# Substitutions in a minibinder against Clostridium FliT

The target is the flagellar protein FliT from Clostridium.

Target sequence: MSFWKEAIKLENLFLEYLEKDMFEEFNKHIKEREEFYNRHASEDSSEVAKFLNSNEYKEINKKVNDLYELKKDAIKKEIKELALSHKAAQEYRNNSFNGISYFSKKV

Starting binder sequence: MSFLDREGISFGDIFFILSALFDDLDDDDDDFDEDEKEFLFEFAKALIELAKEQLKEESDEDDEELLEKIEKLYKKAWKKAQ

Here is the predicted structure of the unmutated complex.
């Protein structure tokens, strides 16, 4: 398989991992990508540079970055909802117990 | 299905969550009140501790480097919130 075809396949794998919420695999793939390009660059650095400046790479890379930011924004929303829910639960417990809090006695 | 409701959490998941959290906490917009910020810093600290525990089980130099980045982001956000 040519370098160019392998590189495209490797870059498209990021999209699959993000679409499936496979963030551990996504992070491990960053290292695999770095090793792939470093290995090929030691043999032919101009071939790697040509690919990384290509429209084909730039289109895939833009899709990856856009999807990554979308996923990050979604998790930020969930974290905010968690913080609001935690605060509401504490206020409910304080208002619901008239001097009795048997769930919190042990600690 | 919510990402935070997933069964089991990996180092990669923790890193993603903390990166998103610190993007919000480093923002100058004041959408968070003091109680929410306190919760978020405690939540981040608990996740950092969990990430450290996972590294003890399966040490990896690349993951240790990512943990170092996260701890720097935590310190930066904490100083800004003071």
């Amino acid at each position: 398989m040519s370098f160019w075809k392998e590189a495209i396949k490797l870059e498209n794998l990021f999209l699959e991992y993000l679409e499936k919420d496979m963030f551990e695999e996504f992070n491990k793939h960053i290292k695999e990508r770095e090793e792939f390009y470093n290995r090929h660059a030691s043999e032919d650095s101009s071939e790697v540079a040509k690919f990384l400046n290509s429209n084909e790479y730039k289109e895939i890379n833009k899709k990856v970055n856009d999807l990554y930011e979308l996923k990050k924004d979604a998790i930020k929303k969930e974290i905010k909802e968690l913080a609001l829910s935690h605060k509401a639960a504490q206020e409910y417990r304080n208002n619901s117990f008239n001097g009795i809090s048997y769930f919190s006695k042990k600690v | 299905m919510s990402f935070l409701d997933r069964e089991g959490i990996s180092f990669g998941d923790i890193f993603f969550i903390l990166s998103a959290l610190f993007d919000d906490l480093d923002d100058d917009d004041d959408d968070f009140d003091e109680d929410e910020k306190e919760f978020l810093f405690e939540f981040a600290k608990a996740l950092i501790e969990l990430a450290k525990e996972q590294l003890k089980e399966e040490s990896d130099e690349d993951d240790e480097e990512l943990l170092e980045k996260i701890e720097k982001l935590y310190k930066k956000a904490w100083k800004k919130a003071q």

All structures and outcomes here are computed predictions that have not been tested experimentally.

## 1. p.Asp13Asn and p.Phe39Leu

In silico, the affinity of the p.Asp13Asn and p.Phe39Leu mutant declines relative to the starting binder, our first working design. The binder loses a charge in helix 1 and an aromatic ring in helix 2. Neither design docks reliably, so contacts cannot explain the decline.

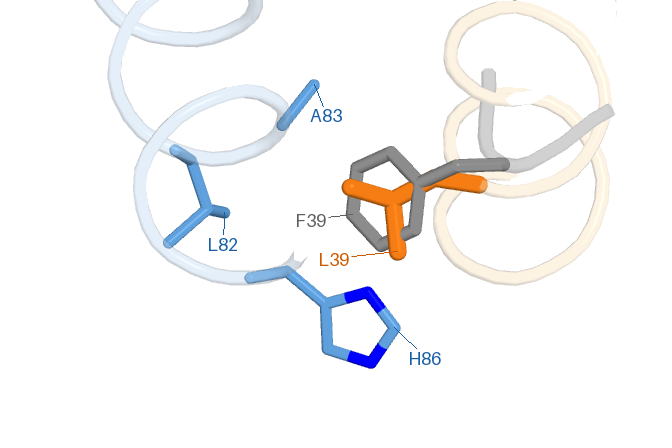
The p.Phe39Leu site, with the old side chain in gray, the new one in orange, and target Leu82, Ala83 and His86 in blue. These views use one predicted model apiece and draw its polar contacts as dashes; some don't hold up in repeat predictions, and the text doesn't count them.

## 2. p.Phe39Lys

With p.Phe39Lys, the binder is predicted to bind worse. A flexible cation replaces the helix 2 ring, and the placement on FliT remains uncertain. Both mutants lacking this ring fare worse, which may mean the position prefers an aromatic residue.

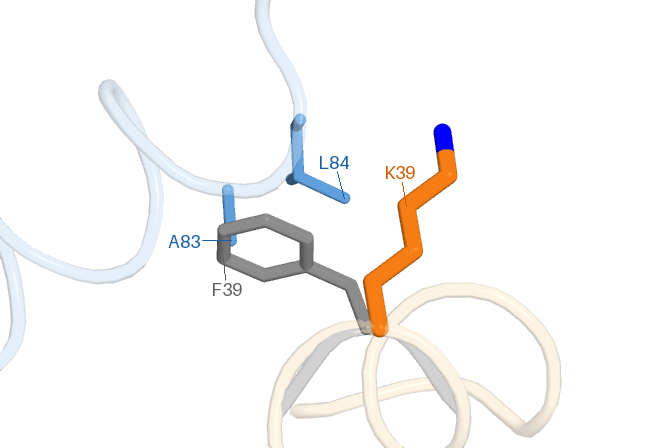
Target Ala83 and Leu84 beside p.Phe39Lys, with the old binder laid onto the new pose.

## 3. p.Ala20Val

The prediction for p.Ala20Val is that binding stays flat. Valine adds branched hydrophobic bulk to helix 1, but the binder still has no dependable pose. The starting sequence remains the working design.

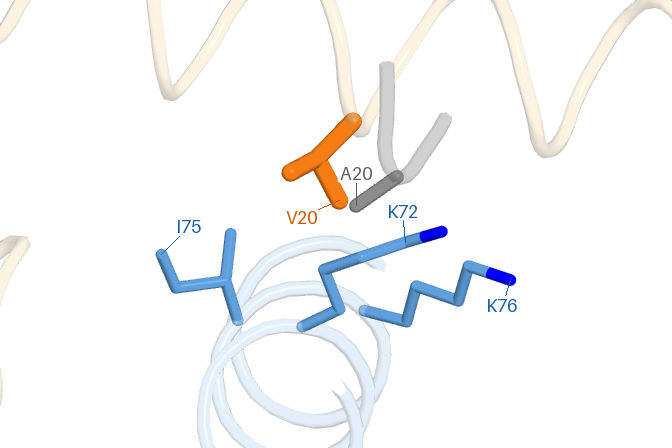
The p.Ala20Val site with target Lys72, Ile75 and Lys76.

## 4. p.Leu4Asn and p.Leu40Phe

Computed affinity with p.Leu4Asn and p.Leu40Phe is on par with the working design. The binder's N-terminal loop becomes more polar and helix 2 gains a ring. With no trustworthy pose, I cannot tell whether both substitutions are neutral or whether they cancel. Neither is kept.

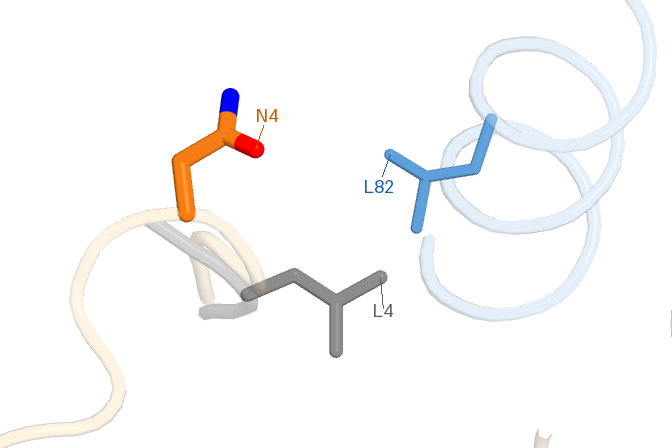
Target Leu82 beside p.Leu4Asn, with the old binder laid onto the new pose.

## 5. p.Phe39Tyr and p.Glu71Leu

The mutant carrying p.Phe39Tyr and p.Glu71Leu is predicted to bind better and becomes the working design. A defined pose emerges, with binder Tyr39 resting against target Ile79, Leu82, Ala83 and His86. Tyrosine keeps a ring for this largely hydrophobic patch and adds a hydroxyl that may suit its polar edge.

Binder Leu71, in helix 3, makes no consistent contact with FliT. It could still help by stabilizing the fold, so the credit belongs to the pair.

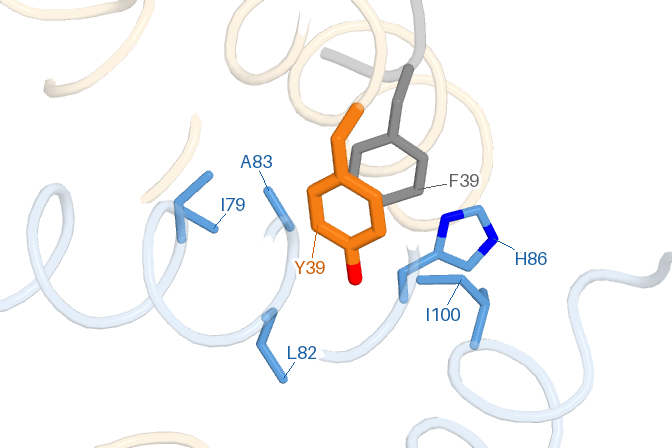
The p.Phe39Tyr site with target Ile79, Leu82, Ala83, His86 and Ile100.

## 6. p.Leu21Tyr

For p.Leu21Tyr, predicted binding is down. In the working design, Leu21 on helix 1 nestles against target Ile75, Lys76 and Ile79, whereas the mutant has no reliable placement. A larger, rigid ring with a polar tip probably fits this aliphatic surface poorly.

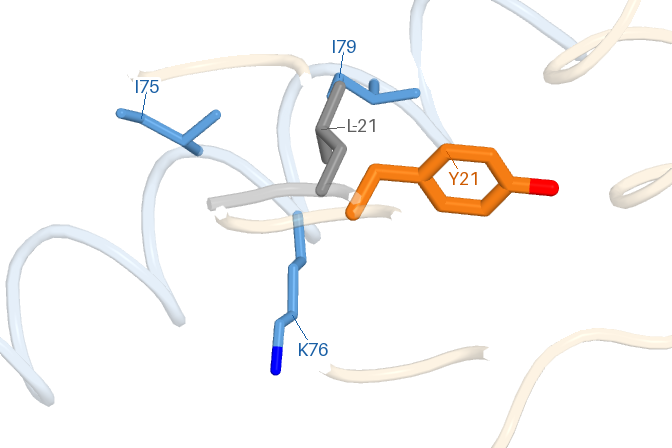
The p.Leu21Tyr site with target Ile75, Lys76 and Ile79.

## 7. p.Phe32Ser

Modelled affinity falls with p.Phe32Ser. Binder Phe32 sits in the loop between helices 1 and 2 and lies against target Lys76 and Lys80, whose long hydrocarbon stems can support a ring. Serine is probably too small and polar to replace that packing, and the pose becomes uncertain.

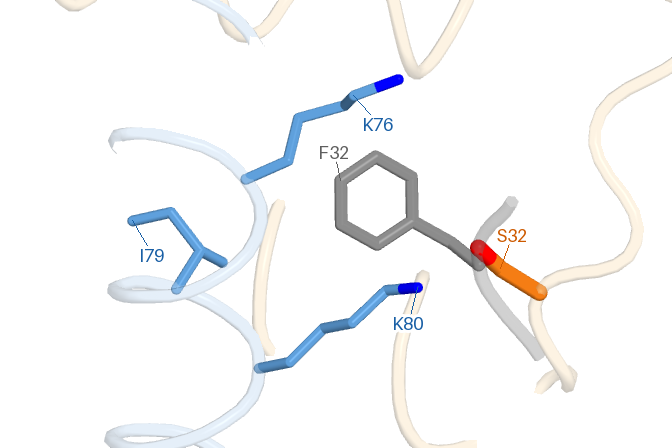
The p.Phe32Ser mutant laid onto the earlier pose, with target Lys76, Ile79 and Lys80.

## 8. p.Phe32Glu

The p.Phe32Glu mutant is expected to bind worse. Glutamate could in principle pair with target Lys76 or Lys80, yet the binder no longer docks convincingly. Together with the serine result, this suggests that the position needs packing more than a complementary charge.

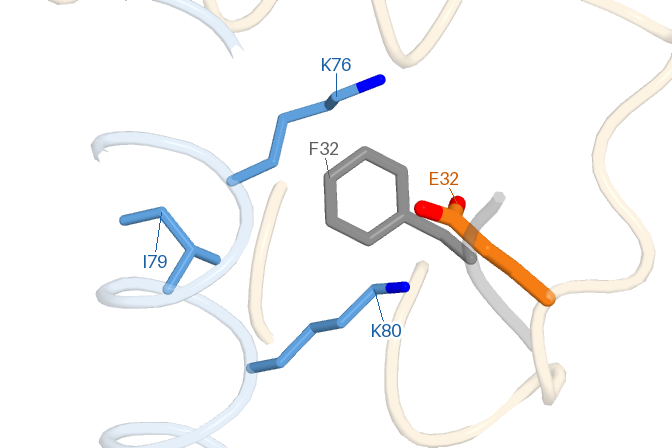
The p.Phe32Glu mutant laid onto the earlier pose, with target Lys76, Ile79 and Lys80.

## 9. p.Glu36Gln

The call for p.Glu36Gln is that predicted binding is sharply up, and the substitution joins the working design. Binder Glu36, in helix 2, lies against target Lys80. With glutamine the pose shifts, and the residue meets target Ala83 and Lys87 instead.

Elsewhere, the backbones of binder Phe3 and Gly12 gain hydrogen bonds to target Glu78 and Glu24, respectively. Hydrogen bonds from binder Ser10 to target Glu24 and from binder Gly12 to target Asn27 disappear, and binder Phe16 trades target Phe26 for Lys71. The neutral amide may therefore help by letting the whole binder seat differently.

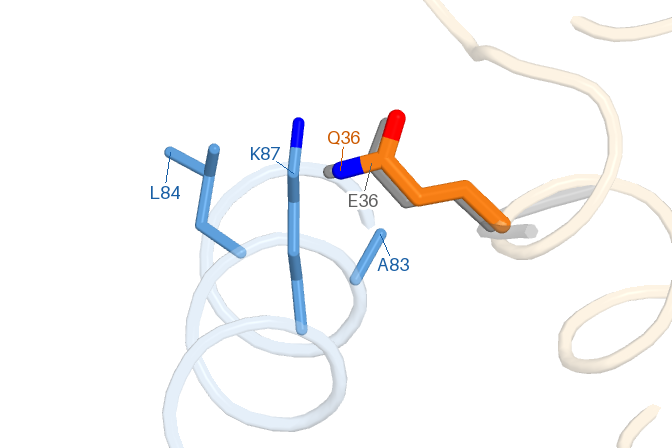
Target Ala83, Leu84 and Lys87 around p.Glu36Gln, with the old binder laid onto the new pose.

## 10. p.Asp13Lys and p.Phe15Arg

In silico, affinity drops steeply with p.Asp13Lys and p.Phe15Arg. Both original helix 1 residues are peripheral: Asp13 grazes target Asp21 and Phe23, and Phe15 brushes target Asn27. The mutant nevertheless loses its defined pose, which such light contacts do not explain.

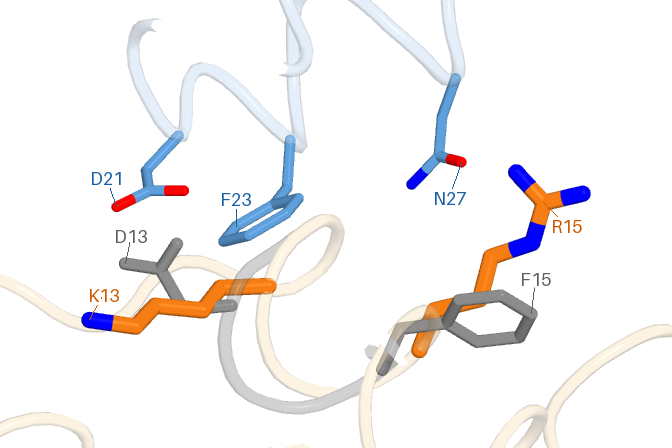
The p.Asp13Lys and p.Phe15Arg sites with target Asp21, Phe23 and Asn27.

## 11. p.Phe16Ile

With p.Phe16Ile, the interface is predicted to bind better, and the substitution is carried forward. This helix 1 position keeps its contacts with target Phe23, Tyr68, Lys72 and Ile75 and gives up Lys71. Nearby, binder Ser19 gains a hydrogen bond to target Lys72, and binder Ala20 now meets target Lys76. My reading is that the smaller hydrophobe fills the site while letting the helix settle more closely.

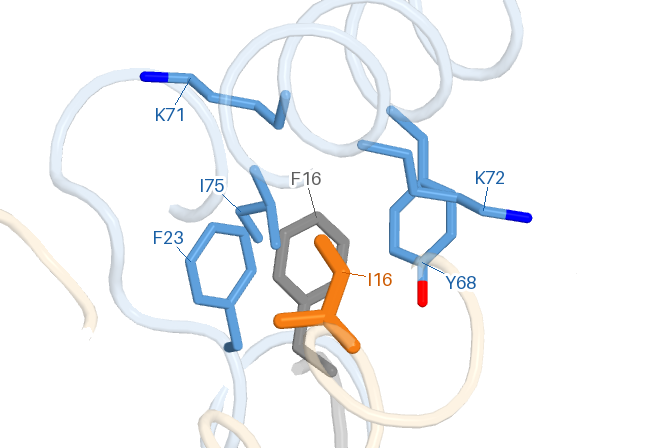
The p.Phe16Ile site with target Phe23, Tyr68, Lys71, Lys72 and Ile75.

## 12. p.Gln36His

For p.Gln36His, computed binding is far down. Binder Gln36 sits against target Ala83 and hydrogen-bonds to its backbone, while the histidine mutant cannot be placed with confidence. The shorter, stiffer imidazole probably cannot reproduce the amide's geometry.

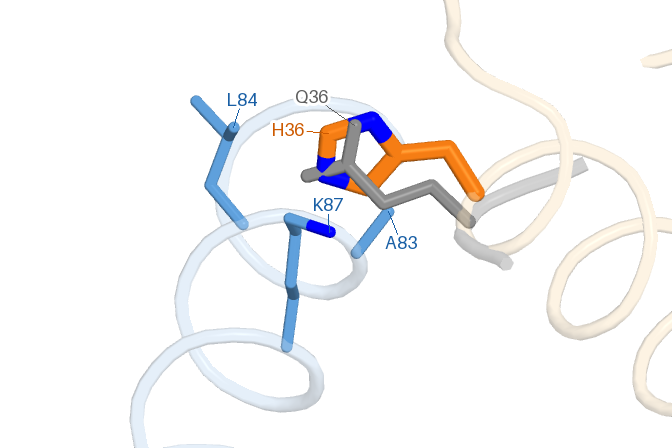
The p.Gln36His site with target Ala83, Leu84 and Lys87.

## 13. p.Phe15Arg and p.Phe32Met

Predicted affinity with p.Phe15Arg and p.Phe32Met falls far below that of the working design. Binder Phe15 only skims target Asn27 and Tyr68, whereas binder Phe32 presses against target Lys80 and Ala83. Removing both rings leaves no reliable pose, and this mutant alone cannot show which loss matters more.

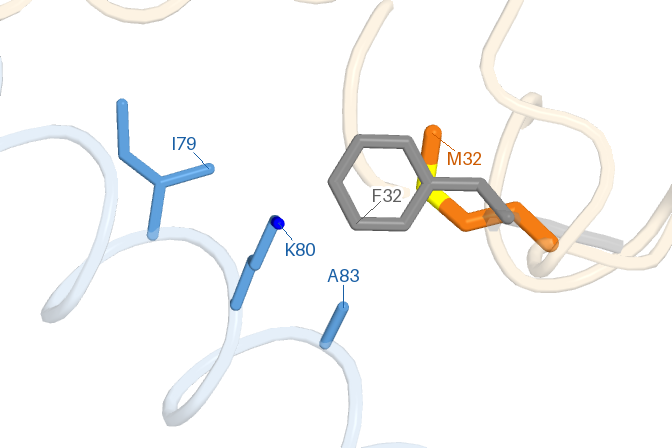
The p.Phe32Met site with target Ile79, Lys80 and Ala83, the mutant laid onto the earlier pose.

## 14. p.Asp13Lys and p.Gln36Glu

The mutant combining p.Asp13Lys and p.Gln36Glu is modelled as binding much worse, and its docking is uncertain. One substitution reverses a charge near target Asp21 and Phe23. The other restores glutamate, which cannot donate a hydrogen bond to the backbone of target Ala83 as glutamine can. That fits mutant 9, although the lysine may also contribute.

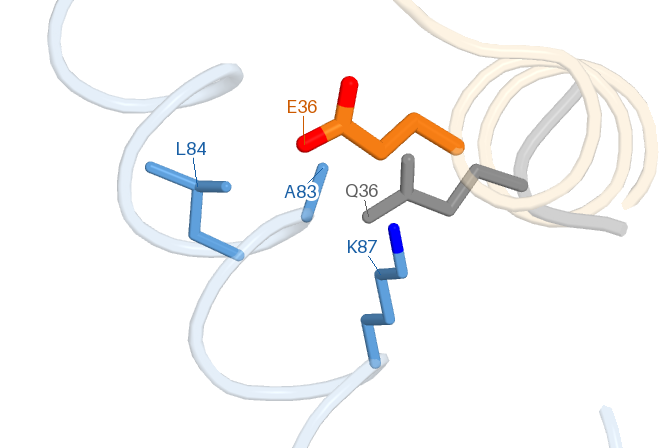
The p.Gln36Glu site with target Ala83, Leu84 and Lys87.

## 15. p.Asp23Asn and p.Asp62Glu

The prediction for p.Asp23Asn with p.Asp62Glu is that binding is sharply down. Binder Asp23, in helix 1, forms salt bridges with target Lys72 and Lys76. Asparagine still touches Lys76 but has no charge to pair with either. Binder Ser19 and Ala20 also lose their contacts with these lysines, although binder Gln36 picks up target Lys87.

In helix 3, binder Asp62 rests on target Lys31, while Glu62 only brushes that lysine and target Asn27. The lost salt bridges are a plausible cause, but neither substitution is tested alone.

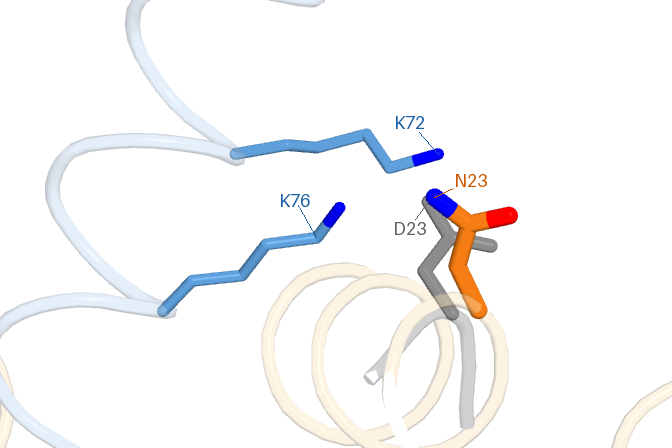
The p.Asp23Asn site with target Lys72 and Lys76.

## 16. p.Phe15Arg

In silico, p.Phe15Arg alone lowers affinity. Arginine replaces light contact with target Asn27 and Tyr68 with a hydrogen bond to Asn27. Binder Asp60 gains a salt bridge to target Lys28 or Lys31 depending on the design, here Lys31. Binder Ser10 meets target Glu24, and binder Asp63 no longer sits near that like charge.

These changes look favorable and do not explain the decline. It is milder than in mutant 13, suggesting that p.Phe32Met adds to the loss there.

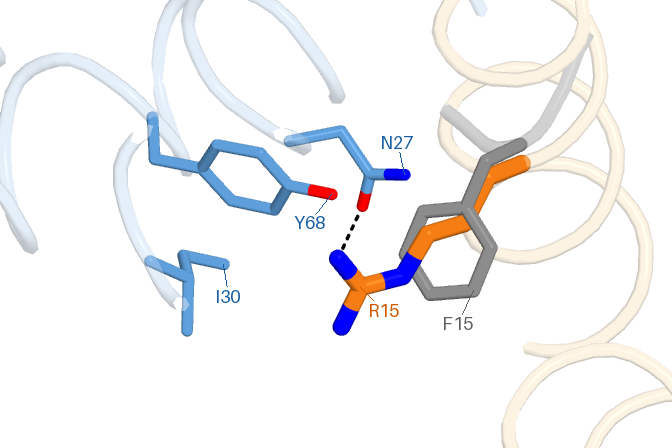
The p.Phe15Arg site with target Asn27, Ile30 and Tyr68.

## 17. p.Lys69Ala

The p.Lys69Ala mutant is predicted to bind about as well as the working design. Neither lysine nor alanine at this helix 3 position makes lasting contact with FliT, which probably explains the tolerance. The substitution is not kept.

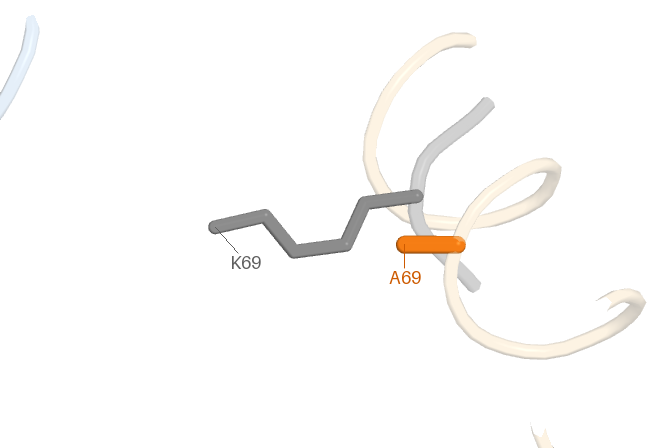
The p.Lys69Ala site, with no target residue close enough to draw.

## 18. p.Phe32Met

For p.Phe32Met alone, expected binding is far down. The ring's packing against target Lys80 and Ala83 disappears, and methionine finds no stable contact. Binder Asp33 loses its salt bridge to target Lys87 and binder Phe43 leaves target Leu82, though binder Tyr39 gains target Ala83. Hydrophobicity alone seems insufficient, and the flat, rigid ring may be what anchors this loop.

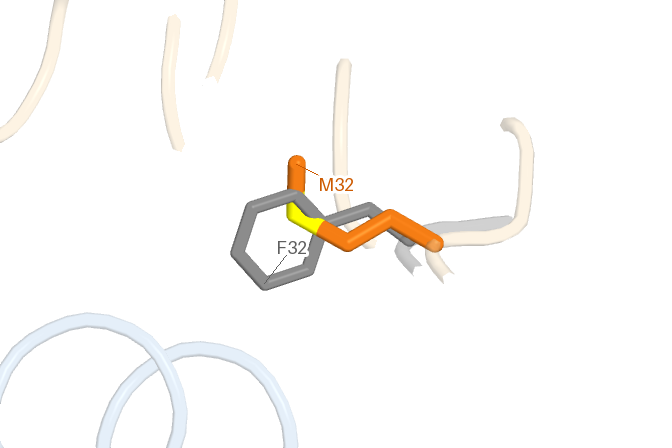
The p.Phe32Met site, with the old binder laid onto the new pose and no target residue close enough to draw.

## 19. p.Asp13Lys and p.Phe32Met

Computed affinity declines steeply with p.Asp13Lys and p.Phe32Met. Binder Asp13 lightly touches target Asp21 and Phe23, and binder Phe32 lies on target Lys80 and Ala83, but the mutant has no dependable pose. Methionine alone is enough for a large predicted loss, so the lysine's share remains unknown.

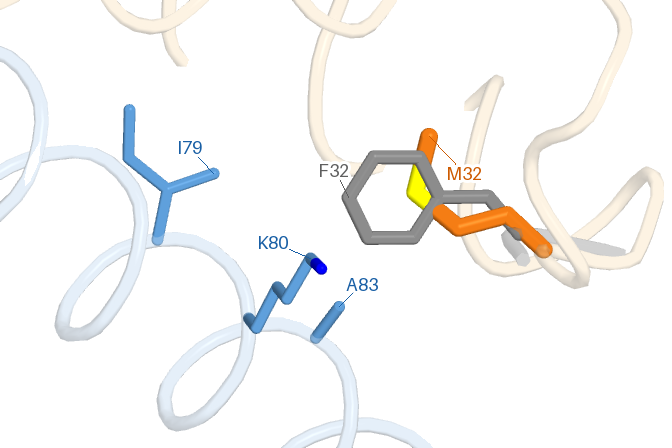
Target Ile79, Lys80 and Ala83 around p.Phe32Met, with the mutant laid onto the earlier pose.

## What FliT wants from a binder

The best design is mutant 11, which carries p.Phe16Ile, p.Glu36Gln, p.Phe39Tyr and p.Glu71Leu and is predicted to bind far better than the starting binder.

Final binder sequence: MSFLDREGISFGDIFIILSALFDDLDDDDDDFDEDQKEYLFEFAKALIELAKEQLKEESDEDDEELLEKILKLYKKAWKKAQ

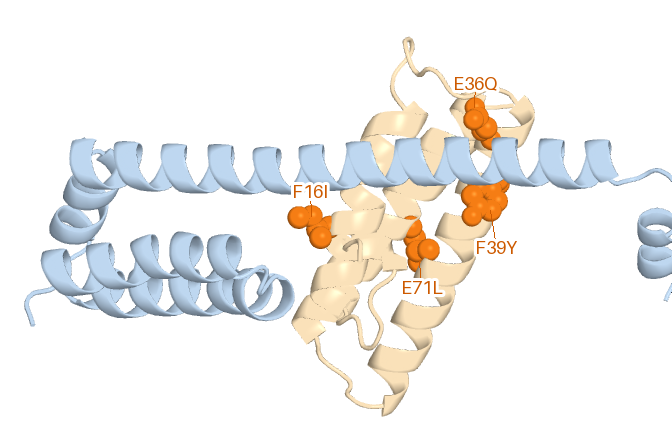
The final complex, with the target in pale blue, the binder in pale orange, and side chains that differ from the start as orange spheres.

The predictions favor compact hydrophobic side chains on binder helix 1. Ile16 fits among target Phe23, Tyr68, Lys72 and Ile75, and binder Leu21 covers target Ile79. The aromatic residues compared at these two positions do worse. Rings are favored farther along, with binder Phe32 on target Lys80 and Ala83, and binder Tyr39 on target Leu82 and His86.

Among polar contacts, the predictions favor glutamine at binder position 36, hydrogen-bonded to the backbone of target Ala83, and probably an acid at position 23, paired with target Lys72 and Lys76. The modelled interface also includes hydrogen bonds from the binder's N-terminal loop to target Glu78, and salt bridges from binder Asp33 and Asp60 to target Lys87 and Lys28, respectively.

In the binder, the predictions disfavor serine, glutamate or methionine at 32, glutamate or histidine at 36, lysine at 39 and arginine at 15. Lysine at 13 is suspect but never appears alone. Although this face of FliT is rich in lysine, acids are not favored everywhere along it: a ring at 32 and a neutral amide at 36 are both predicted to do better.